Target: a post-transcriptional regulator from Desemzia; the sequence may be one domain of it.

Target sequence: MIMMDTESQFSQYEPWLKLKAKELDYLGYPEIKVEDLWNYLVKFCWKRKQPEHYHACVQQIMAIQPNHYLDFASLEAQVKVSSLEEMDLNAFF

Starting binder sequence: SPPYRKLSPIVLAIISRLKKVLEKIVAKAKNAEQLSGILPDILDDVKAVKKAMSGHKYAEELLDLVEELENHPENSIETLRKIIEVLRRVLAS

Every structure here is modelled, and every effect on binding is computed from such models; none has been tested at the bench.

The first variant carries Ile14Arg/Ile25Val/Ile38Ser, and its predicted affinity decreases sharply, so the starting design remains the reference. In the reference, Ile14 and Ile25 on helix 1 pack against target Ala77, Gln78 and Val81 and against Leu84 and Leu89, while Ile38 on helix 2 covers Leu84, Met87 and Phe92. The variant has no settled modelled pose, so its new contacts cannot be read. Charged Arg14 facing a largely apolar patch is one plausible problem.

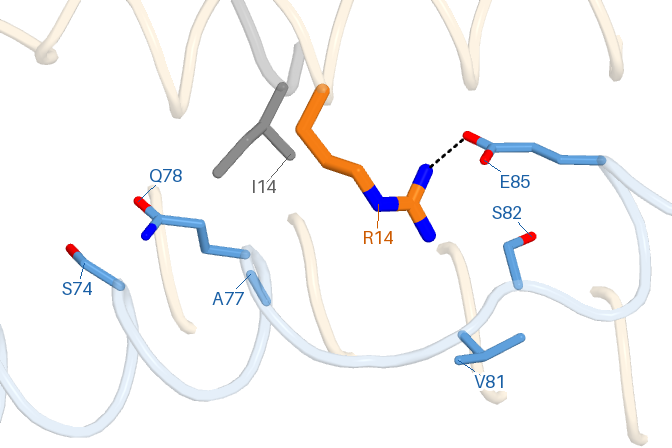
Ile14Arg on the binder, old side chain gray and new one orange, with target Ala77, Gln78, Val81 and Glu85 among the residues in blue. Dashes in these pictures mark polar contacts in a single prediction; some don't hold up in repeat predictions, and the text doesn't count them.

Asp41Glu/Gly55Asn/Glu60Asn comes next. By the model, this variant is much less likely to bind, and the reference stays. Asp41 on helix 2 packs on target Met87, loop residue Gly55 gives a backbone hydrogen bond to Glu31, and Glu60 on helix 3 sits near Glu31 with the same charge. Asn60 would remove that charge clash, yet the model cannot place the variant reliably. Adding a side chain at Gly55 may disturb the loop, though the three mutations are not separated.

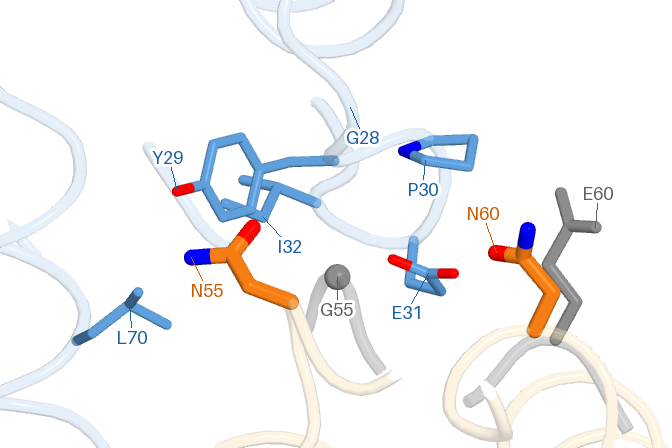
Gly55Asn and Glu60Asn laid onto the earlier design's pose, near target Tyr29, Pro30, Glu31 and Ile32.

With Ile14Arg/Lys28Ile/Ile42Leu, predicted affinity again decreases sharply; nothing is carried forward. Lys28, on helix 1, packs on target Leu89 and Phe93 and hydrogen-bonds to Asn90, and Ile42 on helix 2 lies just within reach of Leu84. No dependable pose emerges for the variant. Arg14 has now appeared in two such failures, consistent with charge suiting this patch poorly, but its partners could also be responsible.

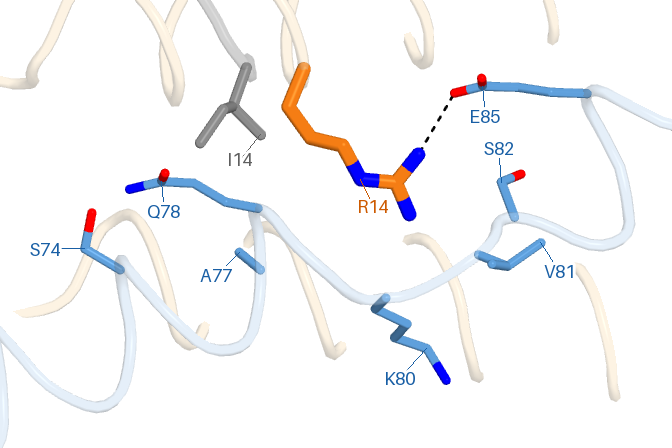
Ile14Arg, with target Ala77, Gln78, Val81 and Glu85 among the residues shown.

The Asp41Asn/Lys51Leu/Glu60Gln variant leaves predicted affinity essentially unchanged, and the reference is kept. Asn41 still packs on target Met87. On helix 2, Leu51 keeps its packing on Asp36 but gives up the salt bridge Lys51 makes with Glu76. Gln60 removes a negative charge beside Glu31 and keeps only a marginal contact there. The lost salt bridge and the relieved repulsion may roughly cancel.

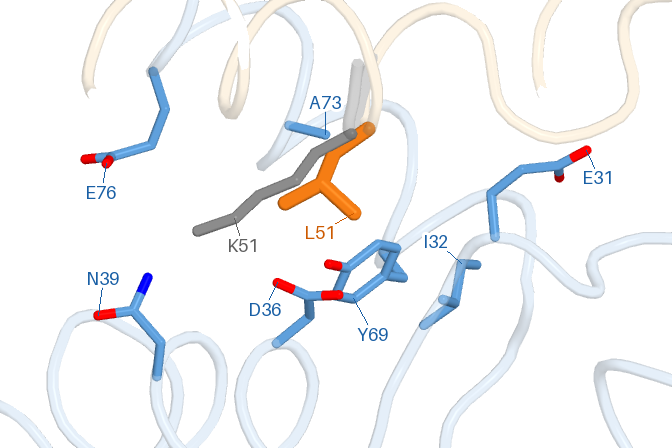
Lys51Leu, with target Ile32, Asp36, Ala73 and Glu76 among the residues shown.

Arg17His/Val49Tyr/Ala59Asn makes a variant that is much less likely to bind, by the model, so the reference holds. Arg17, on helix 1, packs on target Val81 and Glu85, hydrogen-bonds to Ser82 and forms a salt bridge with Glu85. Val49 on helix 2 is at the margin of Ala77 and Val81, and Ala59 on helix 3 packs on Glu31. The variant's pose is too uncertain to compare. His17, shorter and mostly neutral, is probably a weaker partner for Glu85.

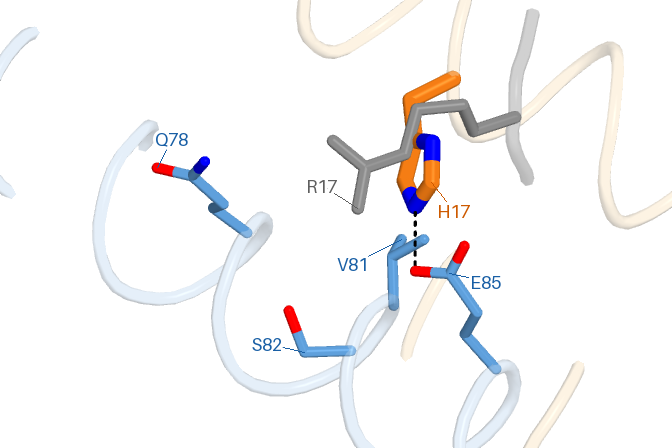
Arg17His, with target Gln78, Val81, Ser82 and Glu85.

For Ile25Val/Gln34Phe/Gly55Asp, predicted affinity drops sharply and the reference is unchanged. Val25 keeps target Leu89 but loses Leu84; Phe34, on helix 2, packs on Phe93 just as Gln34 does. In the loop, Asp55 replaces a backbone hydrogen bond to Glu31 with a second negative charge close to it. That repulsion is a likely contributor, although new contacts from Arg5 and Ser54 appear nearby and no mutation is tested alone.

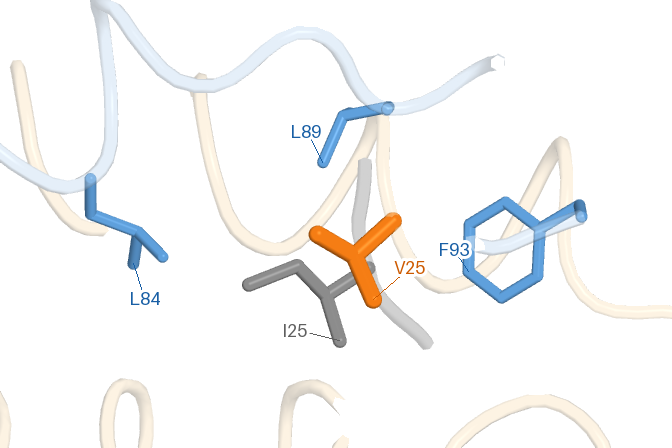
Ile25Val, with target Leu84, Leu89 and Phe93.

Next is Arg17Asn/Ser54Trp/Leu63Trp, a variant the model rates far less likely to bind; it is set aside. Loop residue Ser54 packs only on target Ile32, whereas Trp54 spreads over Gly28, Tyr29, Pro30, Glu31 and Leu70. Trp63, on helix 3, gains Glu31. Asn17 keeps a hydrogen bond to Glu85 but loses the salt bridge and the contacts with Val81 and Ser82. Wider aromatic coverage evidently does not compensate, perhaps because Asn carries no charge to pair with Glu85.

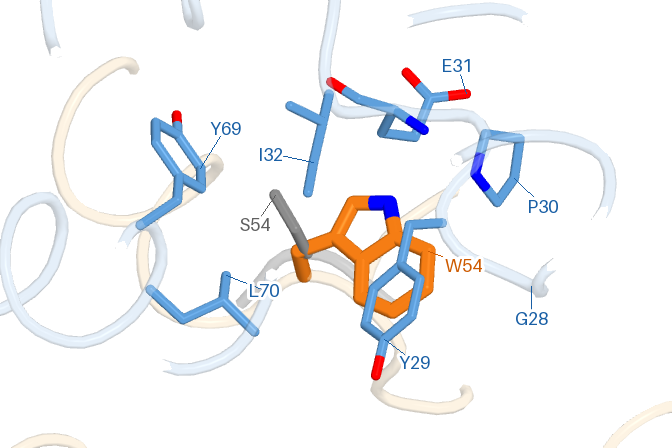
Ser54Trp, with target Tyr29, Pro30, Glu31, Ile32 and Leu70 among the residues shown.

Lys50Leu/Ala52Leu/Ala59Ser, by contrast in chemistry, puts two larger apolar residues on helix 2. Predicted affinity barely moves, and the reference remains. Lys50 hydrogen-bonds to the backbone of target Glu31 and pairs with Asp36; Leu50 only packs on Glu31. Leu52 turns a marginal contact into packing on Ala73, Ser74 and Ala77, while Ser59 loses steady contact with the target. Added apolar packing may offset the lost charge pairing.

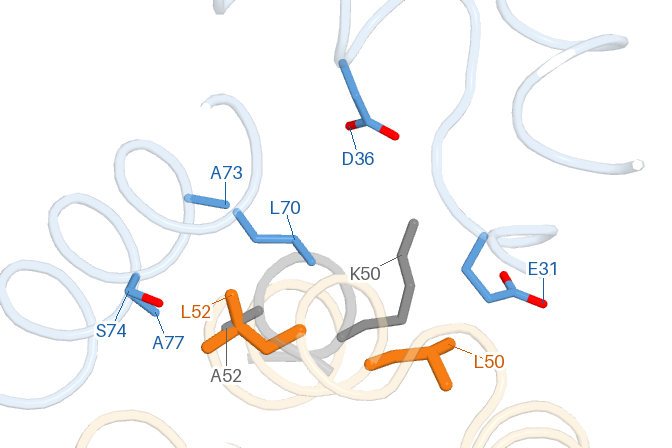
Lys50Leu and Ala52Leu, with target Glu31, Asp36, Ala73, Ser74 and Ala77 among the residues shown.

In the Ile14Asn/Leu18Ser/Leu63Ile variant, predicted affinity decreases by a large margin, and the reference stands. Asn14 hydrogen-bonds to the backbone of target Ser74 and keeps Gln78, but leaves Ala77 and Val81. One turn along helix 1, Ser18 only grazes Val81, where Leu18 packs firmly. Ile63 gains Glu31. Small, polar Ser is probably a poor substitute for Leu against Val81, though Asn14 weakens the same area.

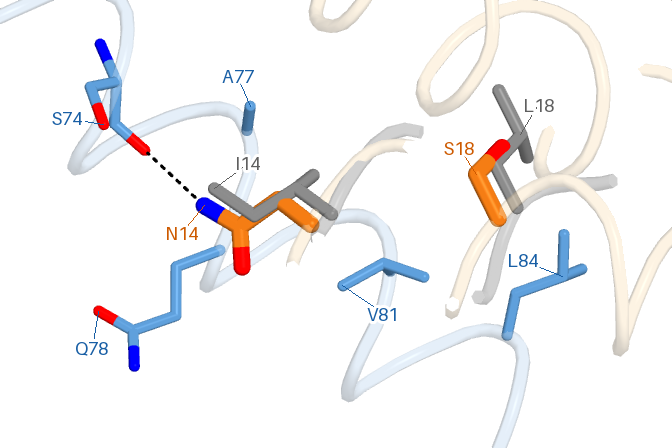
Ile14Asn and Leu18Ser, with target Ser74, Ala77, Gln78, Val81 and Leu84.

Ile14Thr/Asp45Ala/Ser54Ala follows. Predicted affinity increases, and this variant becomes the reference with all three mutations carried forward. Thr14 touches the same target residues as Ile14: Ala77, Gln78 and Val81. On helix 2, Ala45 keeps the packing on Lys80, Val81 and Leu84 without Asp45's hydrogen bond to the Val81 backbone. Ala54 still packs on Ile32. Smaller side chains evidently suffice here, but the contacts do not explain the gain or show which mutation drives it.

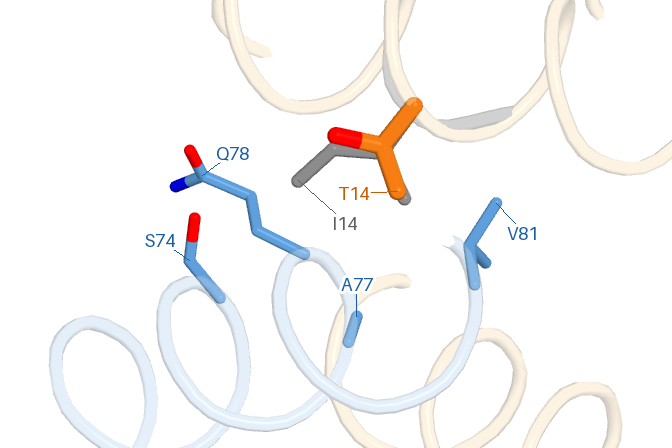
Ile14Thr, with target Ser74, Ala77, Gln78 and Val81.

Against this new reference, the Ile38Asn/Ala54Val/Ala59Lys variant is less likely to bind, by the model, and is not kept. Asn38 still meets target Met87 and Phe92, Val54 exchanges Ile32 for Leu70, and Lys59 stays on Glu31, where its positive charge might have been expected to help. A polar amide against Met87 and Phe92 is a reasonable suspect, but the shift at position 54 could matter as well.

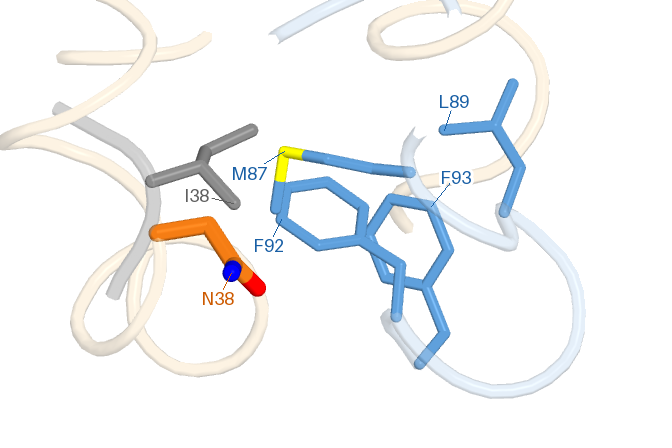
Ile38Asn, with target Met87, Leu89, Phe92 and Phe93.

Val11Ile/Ile38Val/Ile42Leu changes only the shapes of apolar side chains, yet predicted affinity falls sharply; the reference is retained. Val11, on helix 1, sits at the edge of target Ser74. Ile38 packs on Met87 and Phe92, and Ile42 on Leu84. The variant's modelled pose is unreliable, so no specific lost contact can be blamed. Apolar character alone may not be enough at these helix 2 positions.

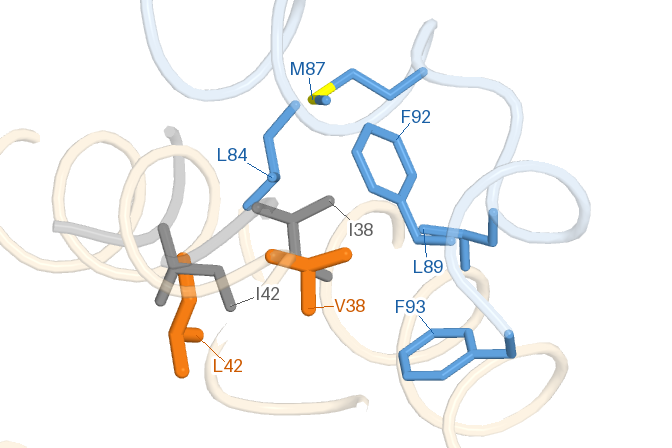
Ile38Val and Ile42Leu laid onto the earlier design's pose, near target Leu84, Met87, Leu89, Phe92 and Phe93.

The Arg5Gln/Leu18Phe/Val21Pro variant shows about the same predicted affinity as the reference, which is kept. Gln5, in the N-terminal loop, trades packing on target Leu70 for packing and a hydrogen bond with Tyr29. Phe18 keeps Val81 and adds Leu84. Pro21 still packs on Leu84 and Glu85, although proline is usually unwelcome within a helix. Phe18's extra packing may balance contacts that Arg17, Ile25 and Ile42 lose.

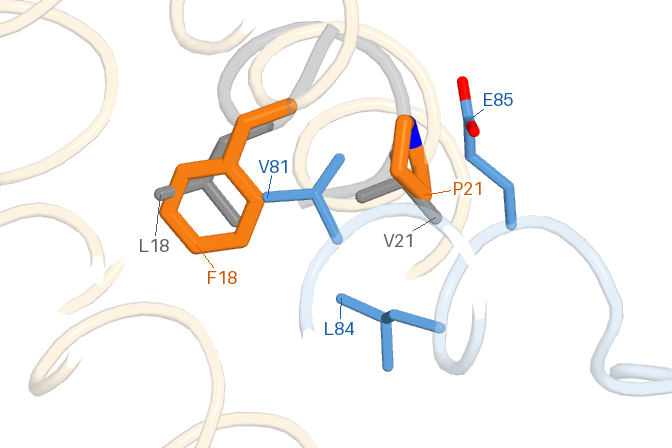
Leu18Phe and Val21Pro, with target Val81, Leu84 and Glu85.

Gly37Tyr/Lys51Phe/Ala54Leu gives a variant whose predicted affinity decreases sharply, so it goes no further. All three larger residues gain packing: Tyr37 on target Phe92, Phe51 on Asp36 and Tyr69, and Leu54 on Glu31, Ile32 and Leu70. Phe51 loses the salt bridge with Glu76, but Leu51 lost it earlier without a predicted penalty. The contacts therefore leave the drop unexplained; crowding is only a possibility.

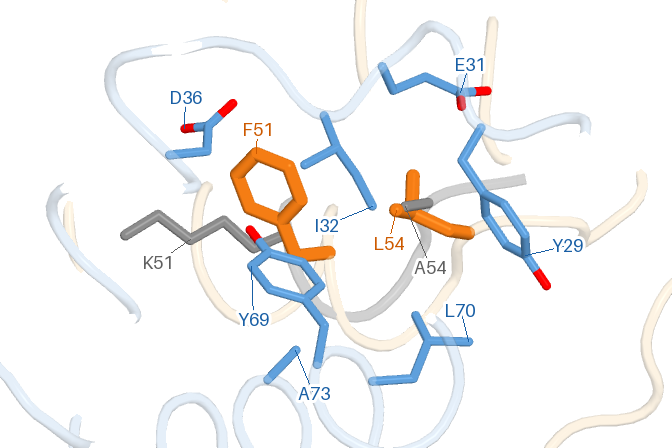
Lys51Phe and Ala54Leu, with target Glu31, Ile32, Asp36, Tyr69 and Leu70 among the residues shown.

Lys24Arg/Ala29Val/Ala54Gln lowers predicted affinity, less severely than many earlier variants, and the reference stays. Arg24, on helix 1, has only slight contact with target Glu85 and Leu89, and Val29 packs on Phe93 as Ala29 does. Gln54 hydrogen-bonds to the Ile32 backbone but moves its packing to Glu31. Replacing apolar contact with Ile32 by a polar side chain may cost more than the hydrogen bond returns.

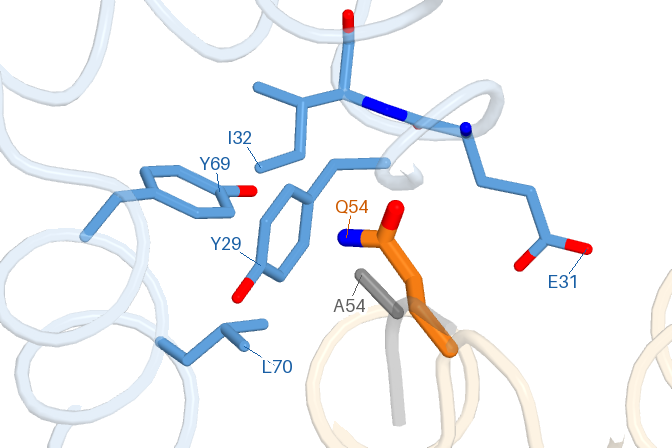
Ala54Gln, with target Tyr29, Glu31, Ile32, Tyr69 and Leu70.

The Val21Arg/Lys51Leu/Glu60Gln variant is more likely to bind, by the model, and becomes the reference with all three mutations retained. On helix 1, Val21 packs on target Leu84 and Glu85. Arg21 keeps both, adds Leu89, and hydrogen-bonds to the backbone of Leu84, Glu85 and Met87. Leu51 packs on Ile32 and Asp36, and Gln60 stays marginal to Glu31. Leu51 and Gln60 made no clear difference earlier, beside Asp41Asn, so Arg21's new hydrogen bonds are the likeliest source of the gain, though the background has changed.

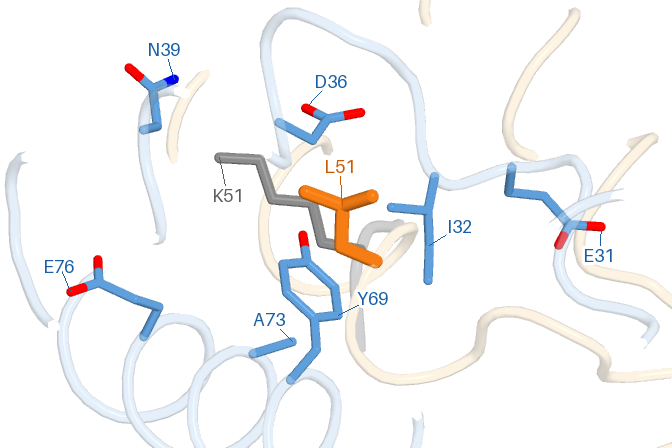
Lys51Leu, with target Ile32, Asp36, Ala73 and Glu76 among the residues shown.

When Ile38Phe/Asp41Tyr/Ala54Ile is applied to this reference, predicted affinity decreases sharply and the variant is dropped. Phe38 keeps target Met87 and Phe92 and reaches Leu89 and Phe93, but loses Leu84. Tyr41 still packs on Met87, and Ile54 touches Glu31, Ile32 and Leu70. More contacts at the mutated sites do not help here; the added bulk may fit poorly, since neighbouring packing on Leu27, Ile32 and Ala73 is lost.

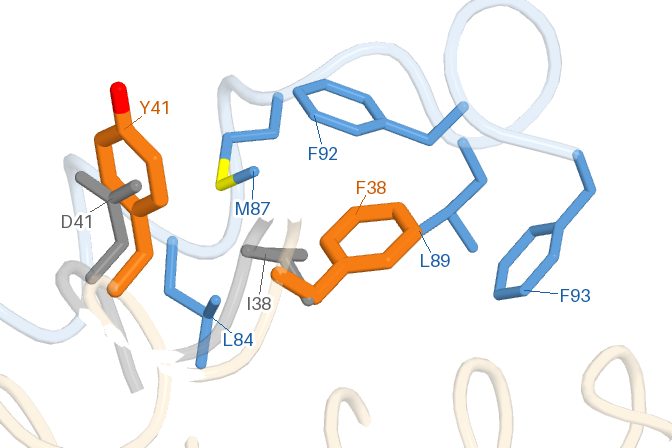
Ile38Phe and Asp41Tyr, with target Leu84, Met87, Leu89, Phe92 and Phe93.

Lys24Gln/Ile42Val/Ala59Pro yields a variant that is less likely to bind, by the model, and the reference is unchanged. Gln24 has only a faint contact with target Leu89, where Lys24 packs. Val42 remains on Leu84, and Pro59 loses Glu31. Ser59 lost that contact earlier with little overall effect, so it is not an obvious cause. Val42, being smaller than Ile, may fill the space beside Leu84 less well.

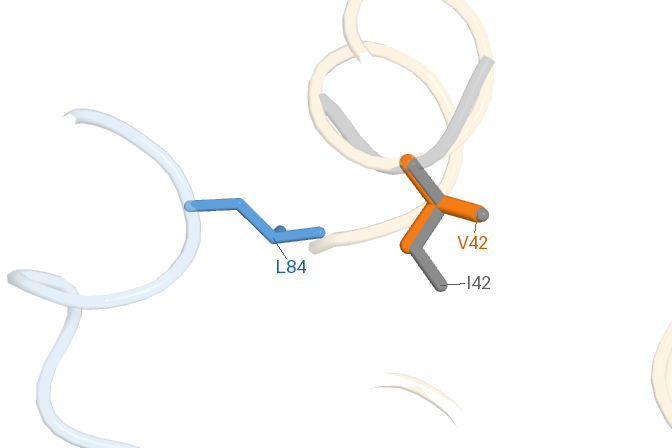
Ile42Val, with target Leu84.

Thr14Ile/Leu51Tyr/Gly55Gln sharply reduces predicted affinity, and the reference is kept. Ile14 makes the same contacts with target Ala77, Gln78 and Val81 as Thr14. Tyr51 hydrogen-bonds to Asp36 but gives up Ile32. Gln55 packs on and hydrogen-bonds to Tyr29, while the Gly55 backbone hydrogen bond to Glu31 disappears. That loss may matter, as other replacements of Gly55 also accompany large drops.

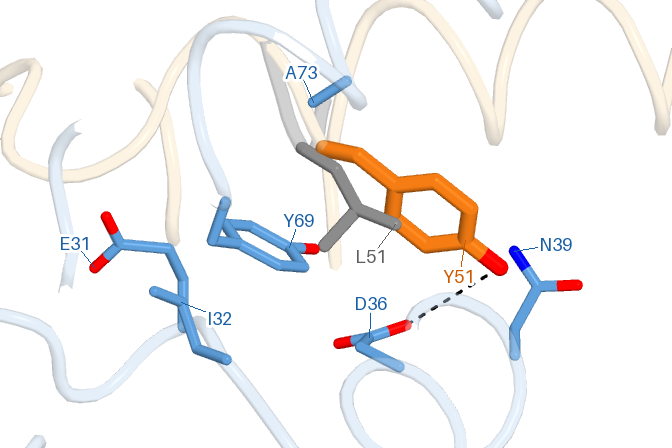
Leu51Tyr, with target Glu31, Ile32, Asp36, Tyr69 and Ala73 among the residues shown.

The best design by these predictions carries Ile14Thr, Val21Arg, Asp45Ala, Lys51Leu, Ser54Ala and Glu60Gln: SPPYRKLSPIVLATISRLKKRLEKIVAKAKNAEQLSGILPDILDAVKAVKLAMAGHKYAQELLDLVEELENHPENSIETLRKIIEVLRRVLAS

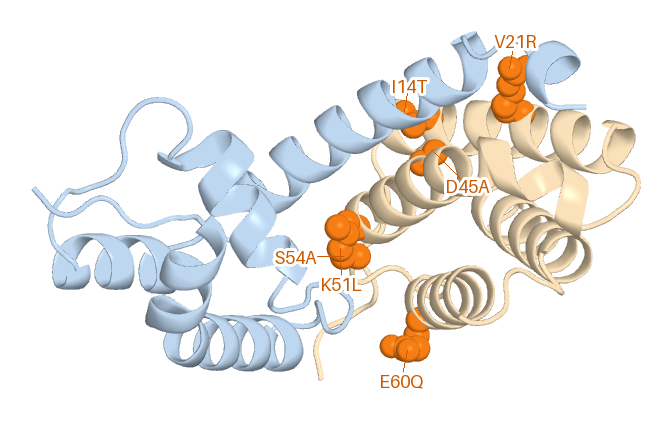
The whole final complex, target pale blue and binder pale orange, with the side chains that differ from the start as orange spheres.

For this target, the predictions favor a binder whose first two helices cover the apolar surface around Val81, Leu84, Met87, Leu89, Phe92 and Phe93. Leu18, Ile25, Ile38 and Ile42 supply much of that cover. Keeping isoleucine at 25, 38 and 42 is favored, since every replacement tried there belongs to a weaker variant, even when it is apolar. At position 14, compact Thr or Ile maintains the contacts; Arg and Asn appear only in variants with large drops.

Around this surface, the favored polar contacts are specific. Arg17 pairs with target Glu85, and both replacements tried accompany large losses. Arg21 combines apolar packing with hydrogen bonds to the target backbone. Near Glu31, the predictions favor Gly55, small Ala54 and neutral Gln60; they advise against side chains at 55 and bulky ones at 54. Leu51 suits the Ile32 and Asp36 region, whereas aromatic replacements there occur in poor variants. Because mutations were always combined, these are preferences to test one at a time, and a longer list of contacts should not be taken as evidence of stronger binding.